Supplementary Note: Interface mutations in a helical minibinder against a Sphingomicrobium nucleosidase

The binder covers a patch of the target made from two helices, neighboring strands and the loops between them. Greasy side chains lie close to both acidic and basic ones, so a binder must fill hydrophobic ground while matching charge. The target is 5'-methylthioadenosine/S-adenosylhomocysteine nucleosidase from Sphingomicrobium, an enzyme that cleaves adenine from its nucleoside substrates; the sequence shown may be one domain of it.

Target sequence: MPKIGIVTGLLEEADAFRPGVGRIRREMPFYFREDEDFMLACAGIGKVNGSMAASTLVSRGCDLLVSMGSAGRIGKGEDQAYWLGGAYQHDYGACRREEFVAFRAGSLPFGEPDRQPFLPIDNPGLDLPTATIITGDCFIEDEGRAGAMSLDFDAELVDMETGAVAQVAAMHNIGWAGVRAVSDGANEDGANEFKTQLLNAARMAASQVDKMVQLLQRV

Starting binder, 65 residues: GLTPEEKKMIEYLHSQLREAAVNGDKEKARKVIKEIREYVKDMEEEDRKDAEILIEMYEERYKIN

Predicted starting complex, target first:
Amino acid sequence: MPKIGIVTGLLEEADAFRPGVGRIRREMPFYFREDEDFMLACAGIGKVNGSMAASTLVSRGCDLLVSMGSAGRIGKGEDQAYWLGGAYQHDYGACRREEFVAFRAGSLPFGEPDRQPFLPIDNPGLDLPTATIITGDCFIEDEGRAGAMSLDFDAELVDMETGAVAQVAAMHNIGWAGVRAVSDGANEDGANEFKTQLLNAARMAASQVDKMVQLLQRV
Amino acid sequence: GLTPEEKKMIEYLHSQLREAAVNGDKEKARKVIKEIREYVKDMEEEDRKDAEILIEMYEERYKIN
Repeated sequence: MPKIGIVTGLLEEADAFRPGVGRIRREMPFYFREDEDFMLACAGIGKVNGSMAASTLVSRGCDLLVSMGSAGRIGKGEDQAYWLGGAYQHDYGACRREEFVAFRAGSLPFGEPDRQPFLPIDNPGLDLPTATIITGDCFIEDEGRAGAMSLDFDAELVDMETGAVAQVAAMHNIGWAGVRAVSDGANEDGANEFKTQLLNAARMAASQVDKMVQLLQRV
Repeated sequence: GLTPEEKKMIEYLHSQLREAAVNGDKEKARKVIKEIREYVKDMEEEDRKDAEILIEMYEERYKIN
């Protein structure tokens, strides 16, 4: 049975998962929590913080990483929460004269475009639709840009950590999973929508991750 | 470690704290903090410390004094 390591960008996302349960530590820069069937680390938003949290969980014996929290919607779906079917980093690649060309994060970004998603483990039985997520170190507040990114990557969701968590898993040759709930439409009102919807999105994602942990412990 | 019943109560109380804090209801947040402290007061030192660490994080993040 895998030792499950949960990564979130925000305390509110972390604390939606079995609130207050486990040994709790403030181990700068982390909010860290551990019980018999999980470890959880929150180091802040963004790819750097997400990768630090993910790498720490691996070094402490986790062999499955889970990205949990909220996401912006860039596609046209109507579901509130998603199992993640693949992750890209939309801001990793080559800056060329008239365009940015995305590459698989960690590869040499030379020549012809060559990107591949980081693929997660199979859904262990959660009743969720599947979505592709793209990750970058920016909060998207432009509907036009969001739509273009959705078409380019065939992606429903955008966030700031998942692609980094997935990259860390790949570098260590372990599995990853992710559940993200929609907090905003990645448009001009996105920051206000995010503030309004954060608690609900965090609760929805954490509820599904809790179910996933229970399903994986039964095997 | 906590019993299943204690875990459920801890989850409930911390959920109430999280909701109050995020919604800016500092008076309710302070009331829930007192409830958490009362609930854990007779528990093992490690369990009490876990509650205090999380309370302190909320107090700092949301300016609950």

No laboratory binding data enter this note; every structure and every effect described is computed.

In the starting model, two binder helices meet the target. On helix 1, Glu11 and His14 lie over the target's loop at Arg18 to Val21, while the binder's Arg18 reaches the target's Asp15, Ala16 and Leu199. On helix 3, Glu46, Asp47 and Asp50 face the target's Arg23, and Ile53, Leu54, Met57, Tyr58 and Arg61 run along its Ile24, Arg26, Tyr31, Leu11, Glu12 and Asp15. Each candidate below mutates the running best, which at first is this starting binder.

Candidate 1. The mutations are lysine in place of the binder's Arg18 (helix 1) and glutamate in place of Asp50 (helix 3). Arg18 packs on the target's Asp15, Ala16 and Leu199; Asp50 forms salt bridges with Arg23 and Arg25 and a hydrogen bond to the backbone of Ile24. With both mutations, the binder is expected to bind far less tightly, and the running best stands. The model settles on no reliable placement, so new contacts cannot be read. Both replacements keep their charge, so a change of side-chain size is one possible cause.

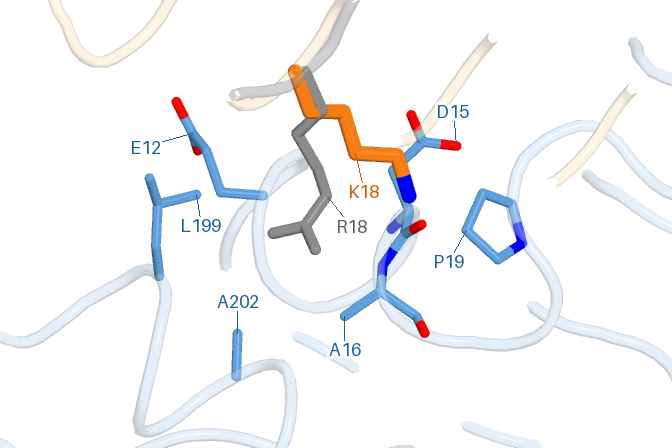
Lysine in place of the binder's Arg18, laid onto the earlier design's pose, with the old side chain gray, the new one orange and target residues including Asp15, Ala16 and Leu199 blue. Each close-up shows one of several predicted models, with close polar atoms joined by dashes; some don't hold up in repeat predictions, and the text doesn't count them.

Candidate 2. Isoleucine in place of Glu46 and arginine in place of Tyr58 both fall on helix 3. Glu46 forms a salt bridge with the target's Arg23; Tyr58 packs on Leu11 and Asp15 and hydrogen-bonds to Asp15. Carrying this pair, the binder is predicted to bind worse than the running best, which is kept. Arg58 gains a salt bridge with Asp15, but Ile46 only packs on Arg23. Losing a charge partner for Arg23 may contribute, though the two mutations cannot be separated.

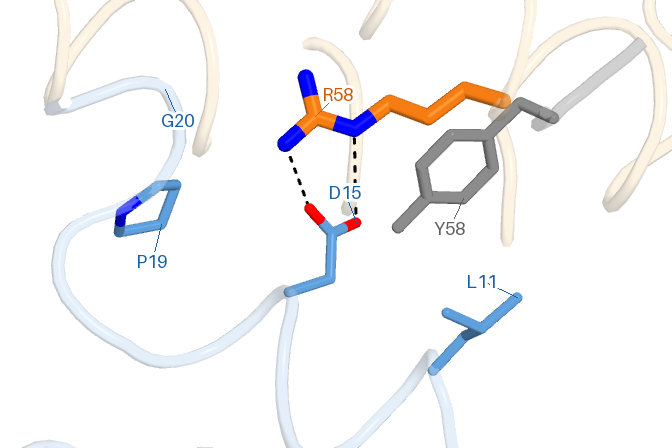
Arginine in place of the binder's Tyr58, near the target's Leu11 and Asp15.

Candidate 3. Glutamine replaces Met57 and asparagine replaces Arg61, one turn apart on helix 3. Met57 packs on the target's Leu11, Arg26 and Tyr31; Arg61 packs on Leu11 and pairs with Glu12 in a salt bridge. Once these mutations are introduced, the binder becomes, by prediction, a much weaker binder, and neither is carried forward. Gln57 keeps only Leu11, and Asn61 hardly meets it. The shorter, uncharged asparagine cannot replace the salt bridge to Glu12, which probably costs something.

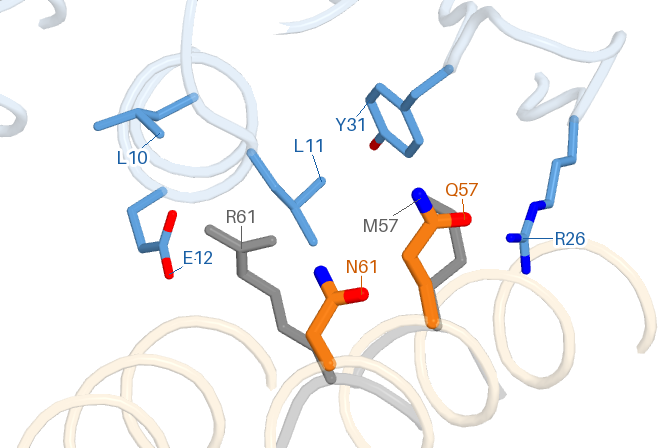
Glutamine in place of Met57 and asparagine in place of Arg61, near the target's Leu11, Glu12, Arg26 and Tyr31.

Candidate 4. A single mutation, methionine in place of Glu11, sits on helix 1. Glu11 packs on the target's Arg18, Pro19 and Val21. For the binder carrying Met11, the association with the target is predicted to be favored over the running best, so Met11 is carried forward. It touches the same three residues. The likely gain is in character: an uncharged, greasy side chain should suit Pro19 and Val21 better than a carboxylate does.

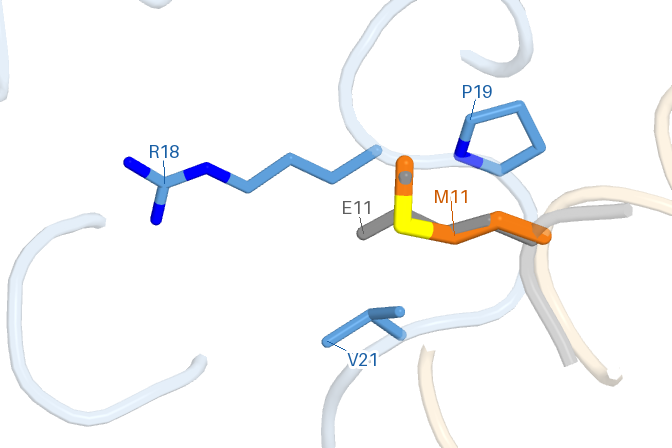
Methionine in place of the binder's Glu11, beside the target's Arg18, Pro19 and Val21.

Candidate 5. On helix 3, glutamine takes the place of Leu54 and tyrosine that of Arg61. Leu54 packs on the target's Asp15, Ile24 and Tyr31; Arg61 packs on Leu11 and forms a salt bridge with Glu12. With these mutations, the binder is expected to bind far less tightly, and the running best is unchanged. Yet Gln54 hydrogen-bonds to Asp15 and Tyr31 and still packs on Ile24, while Tyr61 packs on Leu11 and Glu12 and hydrogen-bonds to Glu12. Some neighboring packing is lost, but the contacts do not explain so large a drop.

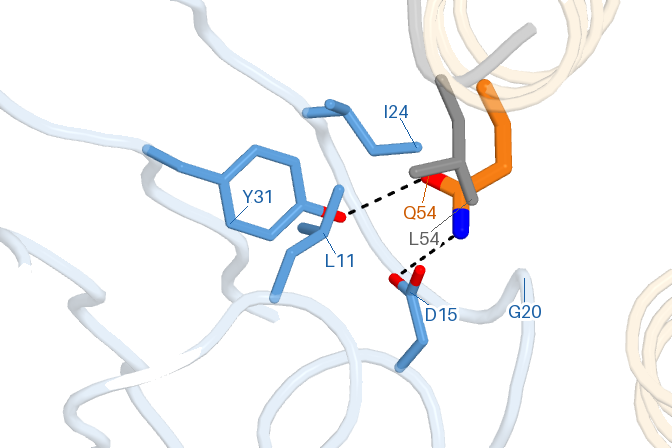
Glutamine in place of the binder's Leu54, near the target's Asp15, Ile24 and Tyr31.

Candidate 6. Threonine in place of Ile53 is combined with tyrosine in place of Arg61, again on helix 3. Ile53 packs on the target's Ile24, and Arg61 has the contacts just described. Carrying both, the binder is predicted to bind worse than the running best, which stays. Thr53 packs on Ile24 and Arg26, and Tyr61 packs on Leu11 without reaching Glu12. The missing salt bridge to Glu12 is a plausible cost, but the share of each mutation is unknown.

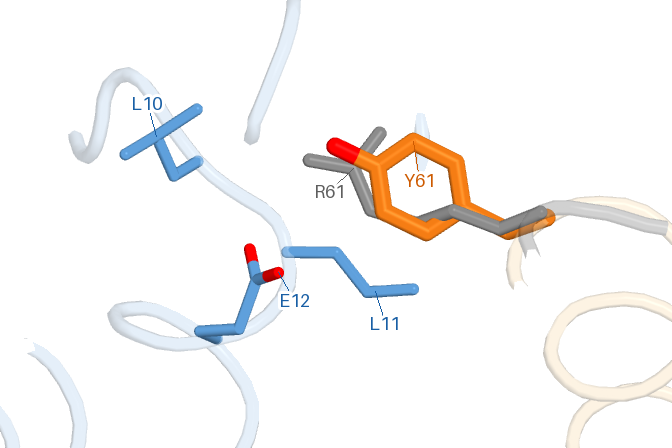
Tyrosine in place of the binder's Arg61, near the target's Leu10, Leu11 and Glu12.

Candidate 7. Glutamine in place of Met57 is now tested alone. Met57, on helix 3, packs on the target's Leu11, Arg26 and Tyr31. Once Gln57 is introduced, the binder becomes a much weaker binder by prediction, and Met57 is retained. No dependable pose emerges, so there are no new contacts to describe. Because nothing else changes, the loss belongs to this mutation; a polar amide probably fills this partly greasy site poorly.

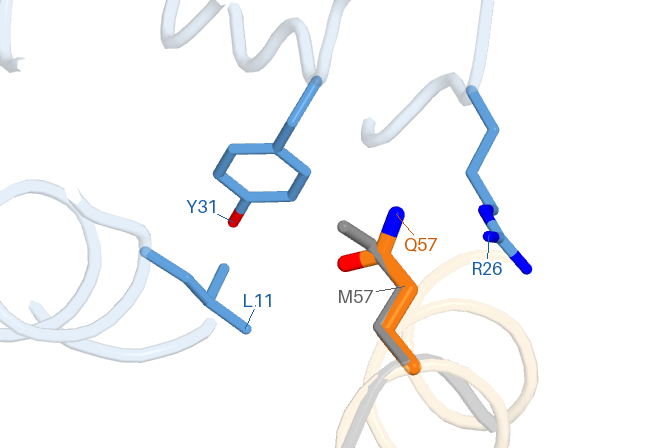
Glutamine in place of the binder's Met57, laid onto the earlier design's pose, near the target's Leu11, Arg26 and Tyr31.

Candidate 8. Leucine replaces Glu19 on helix 1, and glutamine replaces Asp50 on helix 3. Glu19 packs on the target's Leu199; Asp50 forms a salt bridge with Arg23 and hydrogen-bonds to the backbone of Ile24. For the binder carrying these mutations, the association with the target is predicted to be strongly disfavored relative to the running best, which is kept. The modelled complex is too uncertain to show new contacts. Glutamine has no charge to pair with Arg23, a likely part of the loss.

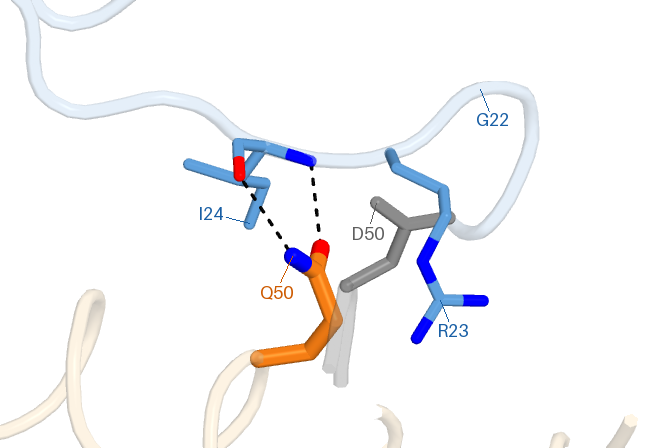
Glutamine in place of the binder's Asp50, near the target's Gly22, Arg23 and Ile24.

Candidate 9. Threonine in place of His14 (helix 1) accompanies lysine in place of Glu46 (helix 3). His14 packs on the target's Pro19 and Gly20, while Glu46 makes only slight contact with Arg23 in this model. With the pair, the binder is expected to bind far less tightly, and neither mutation is kept. Again the pose is unreliable. Lysine would bring positive charge toward the already positive Arg23, which may work against binding.

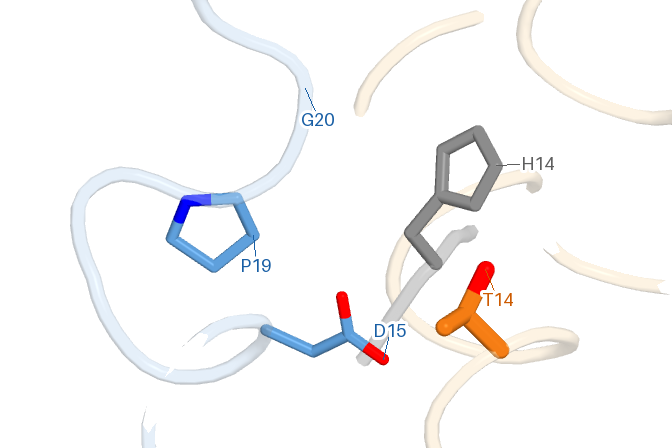
Threonine in place of the binder's His14, near the target's Asp15, Pro19 and Gly20.

Candidate 10. Asparagine replaces the binder's Arg18 on helix 1, and leucine replaces Tyr58 on helix 3. Arg18 packs on the target's Glu12, Asp15, Ala16 and Leu199 but lies near the like-charged Arg203; Tyr58 packs on Leu11 and Asp15 and hydrogen-bonds to Asp15. Carrying both, the binder is predicted to bind much worse than the running best, which stands. Asn18 retains only Glu12, and Leu58 only Leu11. Asparagine is probably too short to cover what arginine covered.

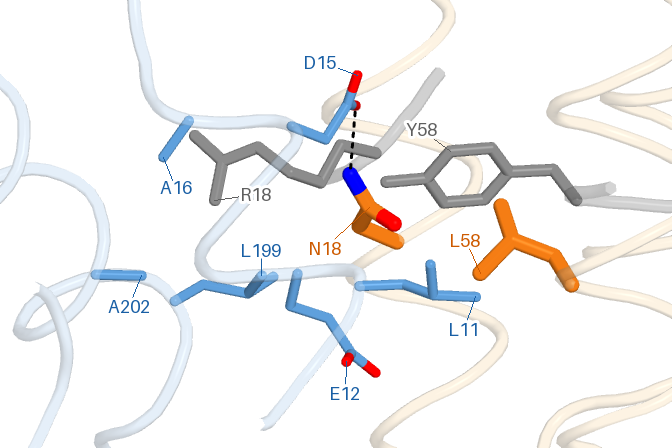
Asparagine in place of the binder's Arg18 and leucine in place of Tyr58, near the target's Leu11, Glu12, Asp15, Ala16 and Leu199.

Candidate 11. Leucine in place of the binder's Arg18 is paired with glutamine in place of Leu54. Arg18 has the contacts and the like-charged neighbor just noted; Leu54 packs on the target's Asp15, Ile24 and Tyr31. Once both are introduced, the binder becomes, by prediction, a tighter binder, and both are carried forward. Leu18 still packs on Asp15, Ala16 and Leu199, Gln54 hydrogen-bonds to Asp15 and Tyr31, and the binder's Ser15 gains hydrogen bonds to Arg203. Removing a positive charge near Arg203 may help, although the gain belongs to the pair.

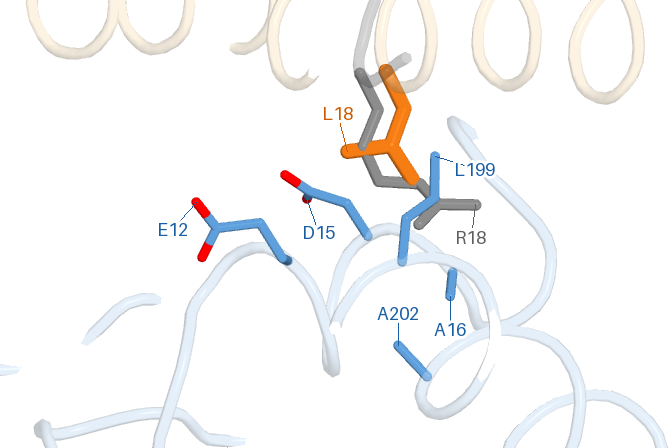
Leucine in place of the binder's Arg18, near the target's Asp15, Ala16 and Leu199.

Candidate 12. Lysine replaces His14 on helix 1, and threonine replaces Ile53 on helix 3. His14 packs on the target's Pro19 and Gly20; Ile53 packs on Ile24. For the binder carrying this pair, the association with the target is predicted to be strongly disfavored relative to the running best, and neither mutation is adopted. Thr53 packs on Ile24 and Arg26, but Lys14 holds no lasting contact. Lost packing at Pro19 and Gly20 is the likelier visible cause, without proof that it acts alone.

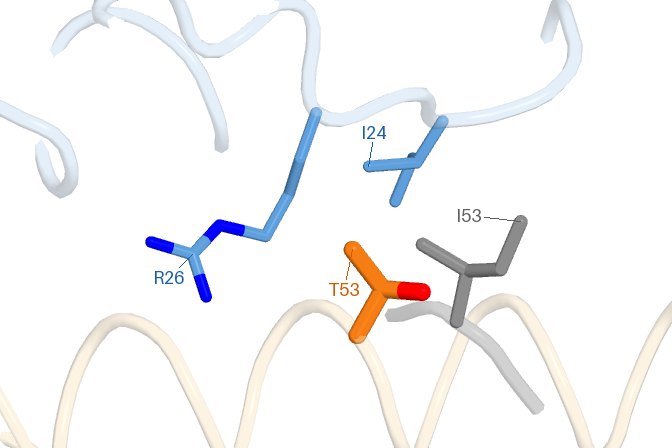
Threonine in place of the binder's Ile53, near the target's Ile24 and Arg26.

Candidate 13. Methionine in place of Tyr58 joins tyrosine in place of Arg61 on helix 3. Tyr58 packs on and hydrogen-bonds to the target's Asp15; Arg61 now packs only on Leu11. With these mutations, the binder is expected to bind more tightly, and both are carried forward. Met58 makes little contact with Asp15, but Tyr61 packs on Leu11 and Glu12 and hydrogen-bonds to Glu12. The binder's Tyr62 also packs on Glu12 and hydrogen-bonds to its backbone. These added contacts near Glu12 may outweigh the loss at Asp15.

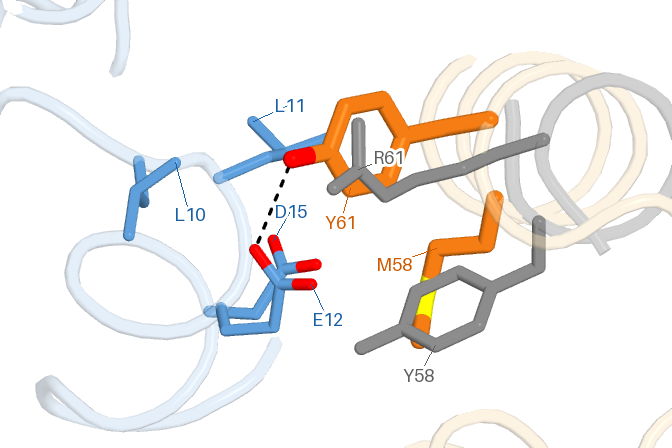
Tyrosine in place of Arg61 and methionine in place of Tyr58, near the target's Leu10, Leu11, Glu12 and Asp15.

Candidate 14. Valine replaces Glu19 on helix 1, and leucine replaces Tyr62 near the end of the binder. Glu19 packs on the target's Leu199 and forms a salt bridge with Arg203; Tyr62 packs on Glu12 and hydrogen-bonds to its backbone and to Asp15. Carrying both, the binder is predicted to bind far worse than the running best, which is retained. Val19 keeps Leu199 alone, and Leu62 has no stable contact. Neither replacement can restore the lost polar interactions, a probable shared cause.

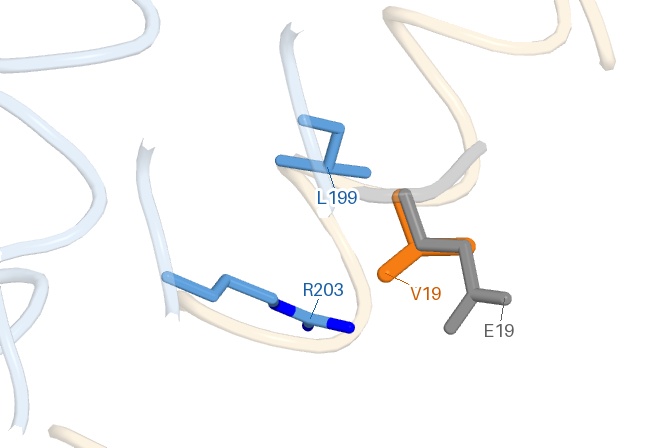
Valine in place of the binder's Glu19, near the target's Leu199 and Arg203.

Candidate 15. Tyrosine in place of Met11 (helix 1) is combined with leucine in place of Asp50 (helix 3). Met11 packs on the target's Arg18, Pro19 and Val21; Asp50 forms a salt bridge with Arg23 and hydrogen-bonds to the backbone of Ile24. Once they are introduced, the binder becomes a weaker binder by prediction, and the running best stays. Tyr11 touches the same three residues, whereas Leu50 only packs on Arg23. The lost charge pairing at position 50 is the more visible deficit, though Tyr11 is not cleared.

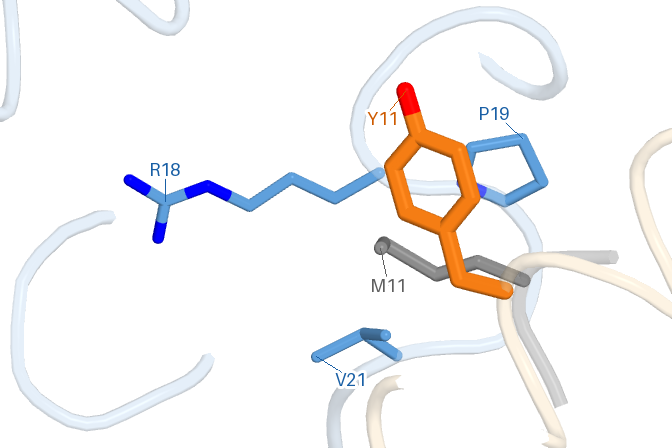
Tyrosine in place of the binder's Met11, near the target's Arg18, Pro19 and Val21.

Candidate 16. Leucine replaces Ile10 on helix 1, and isoleucine replaces Met57 on helix 3. Ile10 packs on the target's Gly20; Met57 packs on Leu11, Arg26 and Tyr31. For the binder carrying both, the association with the target is predicted to be on par with the running best, which is left unchanged. Leu10 only grazes Pro19, while Ile57 keeps Arg26 and Tyr31 but not Leu11. Each swap preserves hydrophobic character, which may be why little changes.

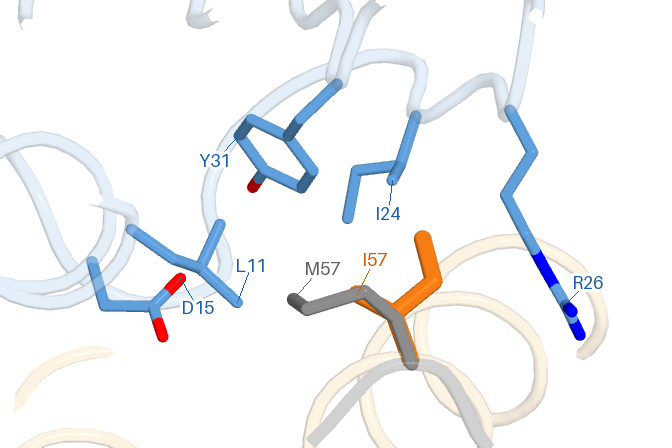
Isoleucine in place of the binder's Met57, near the target's Leu11, Arg26 and Tyr31.

The overall best is therefore the binder from candidate 13, with Met11, Leu18, Gln54, Met58 and Tyr61. It is predicted to bind far more tightly than the starting binder.

Final binder: GLTPEEKKMIMYLHSQLLEAAVNGDKEKARKVIKEIREYVKDMEEEDRKDAEIQIEMMEEYYKIN

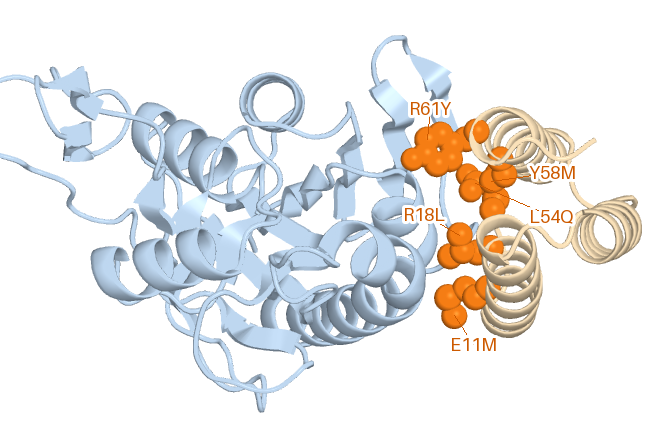
The whole final complex, with the target pale blue, the binder pale orange and the side chains that differ from the start shown as orange spheres.

What this target wants from a binder, as far as the predictions favor anything, is greasy contact framed by well-placed polar groups. On helix 1, position 11 favors uncharged methionine over glutamate against the target's Pro19 and Val21, the clearest gain because it was tested alone. Position 18 appears to favor leucine beside Ala16 and Leu199; lysine and asparagine appear only in losing pairs. His14 and Glu19 are best kept, since every pair that replaces either one is predicted to be much weaker.

On helix 3, position 57 needs a hydrophobic side chain: glutamine alone is strongly disfavored, while isoleucine is tolerated alongside Leu10. Asp50 looks important for Arg23 and the backbone of Ile24, as glutamate, glutamine and leucine all accompany losses. An acidic residue at 46 also seems prudent facing Arg23. Ile53 is the safer choice over threonine, though neither test isolates it.

Gln54 and Tyr61 depend on company: together they accompany a large loss, yet each also belongs to a favored pair. Tyr61 with Met58 and Tyr62 makes a polar and aromatic cluster around Glu12 that the predictions favor. What to avoid is a polar amide at 57, positive charge facing Arg23, and the loss of acidic partners for the target's arginines.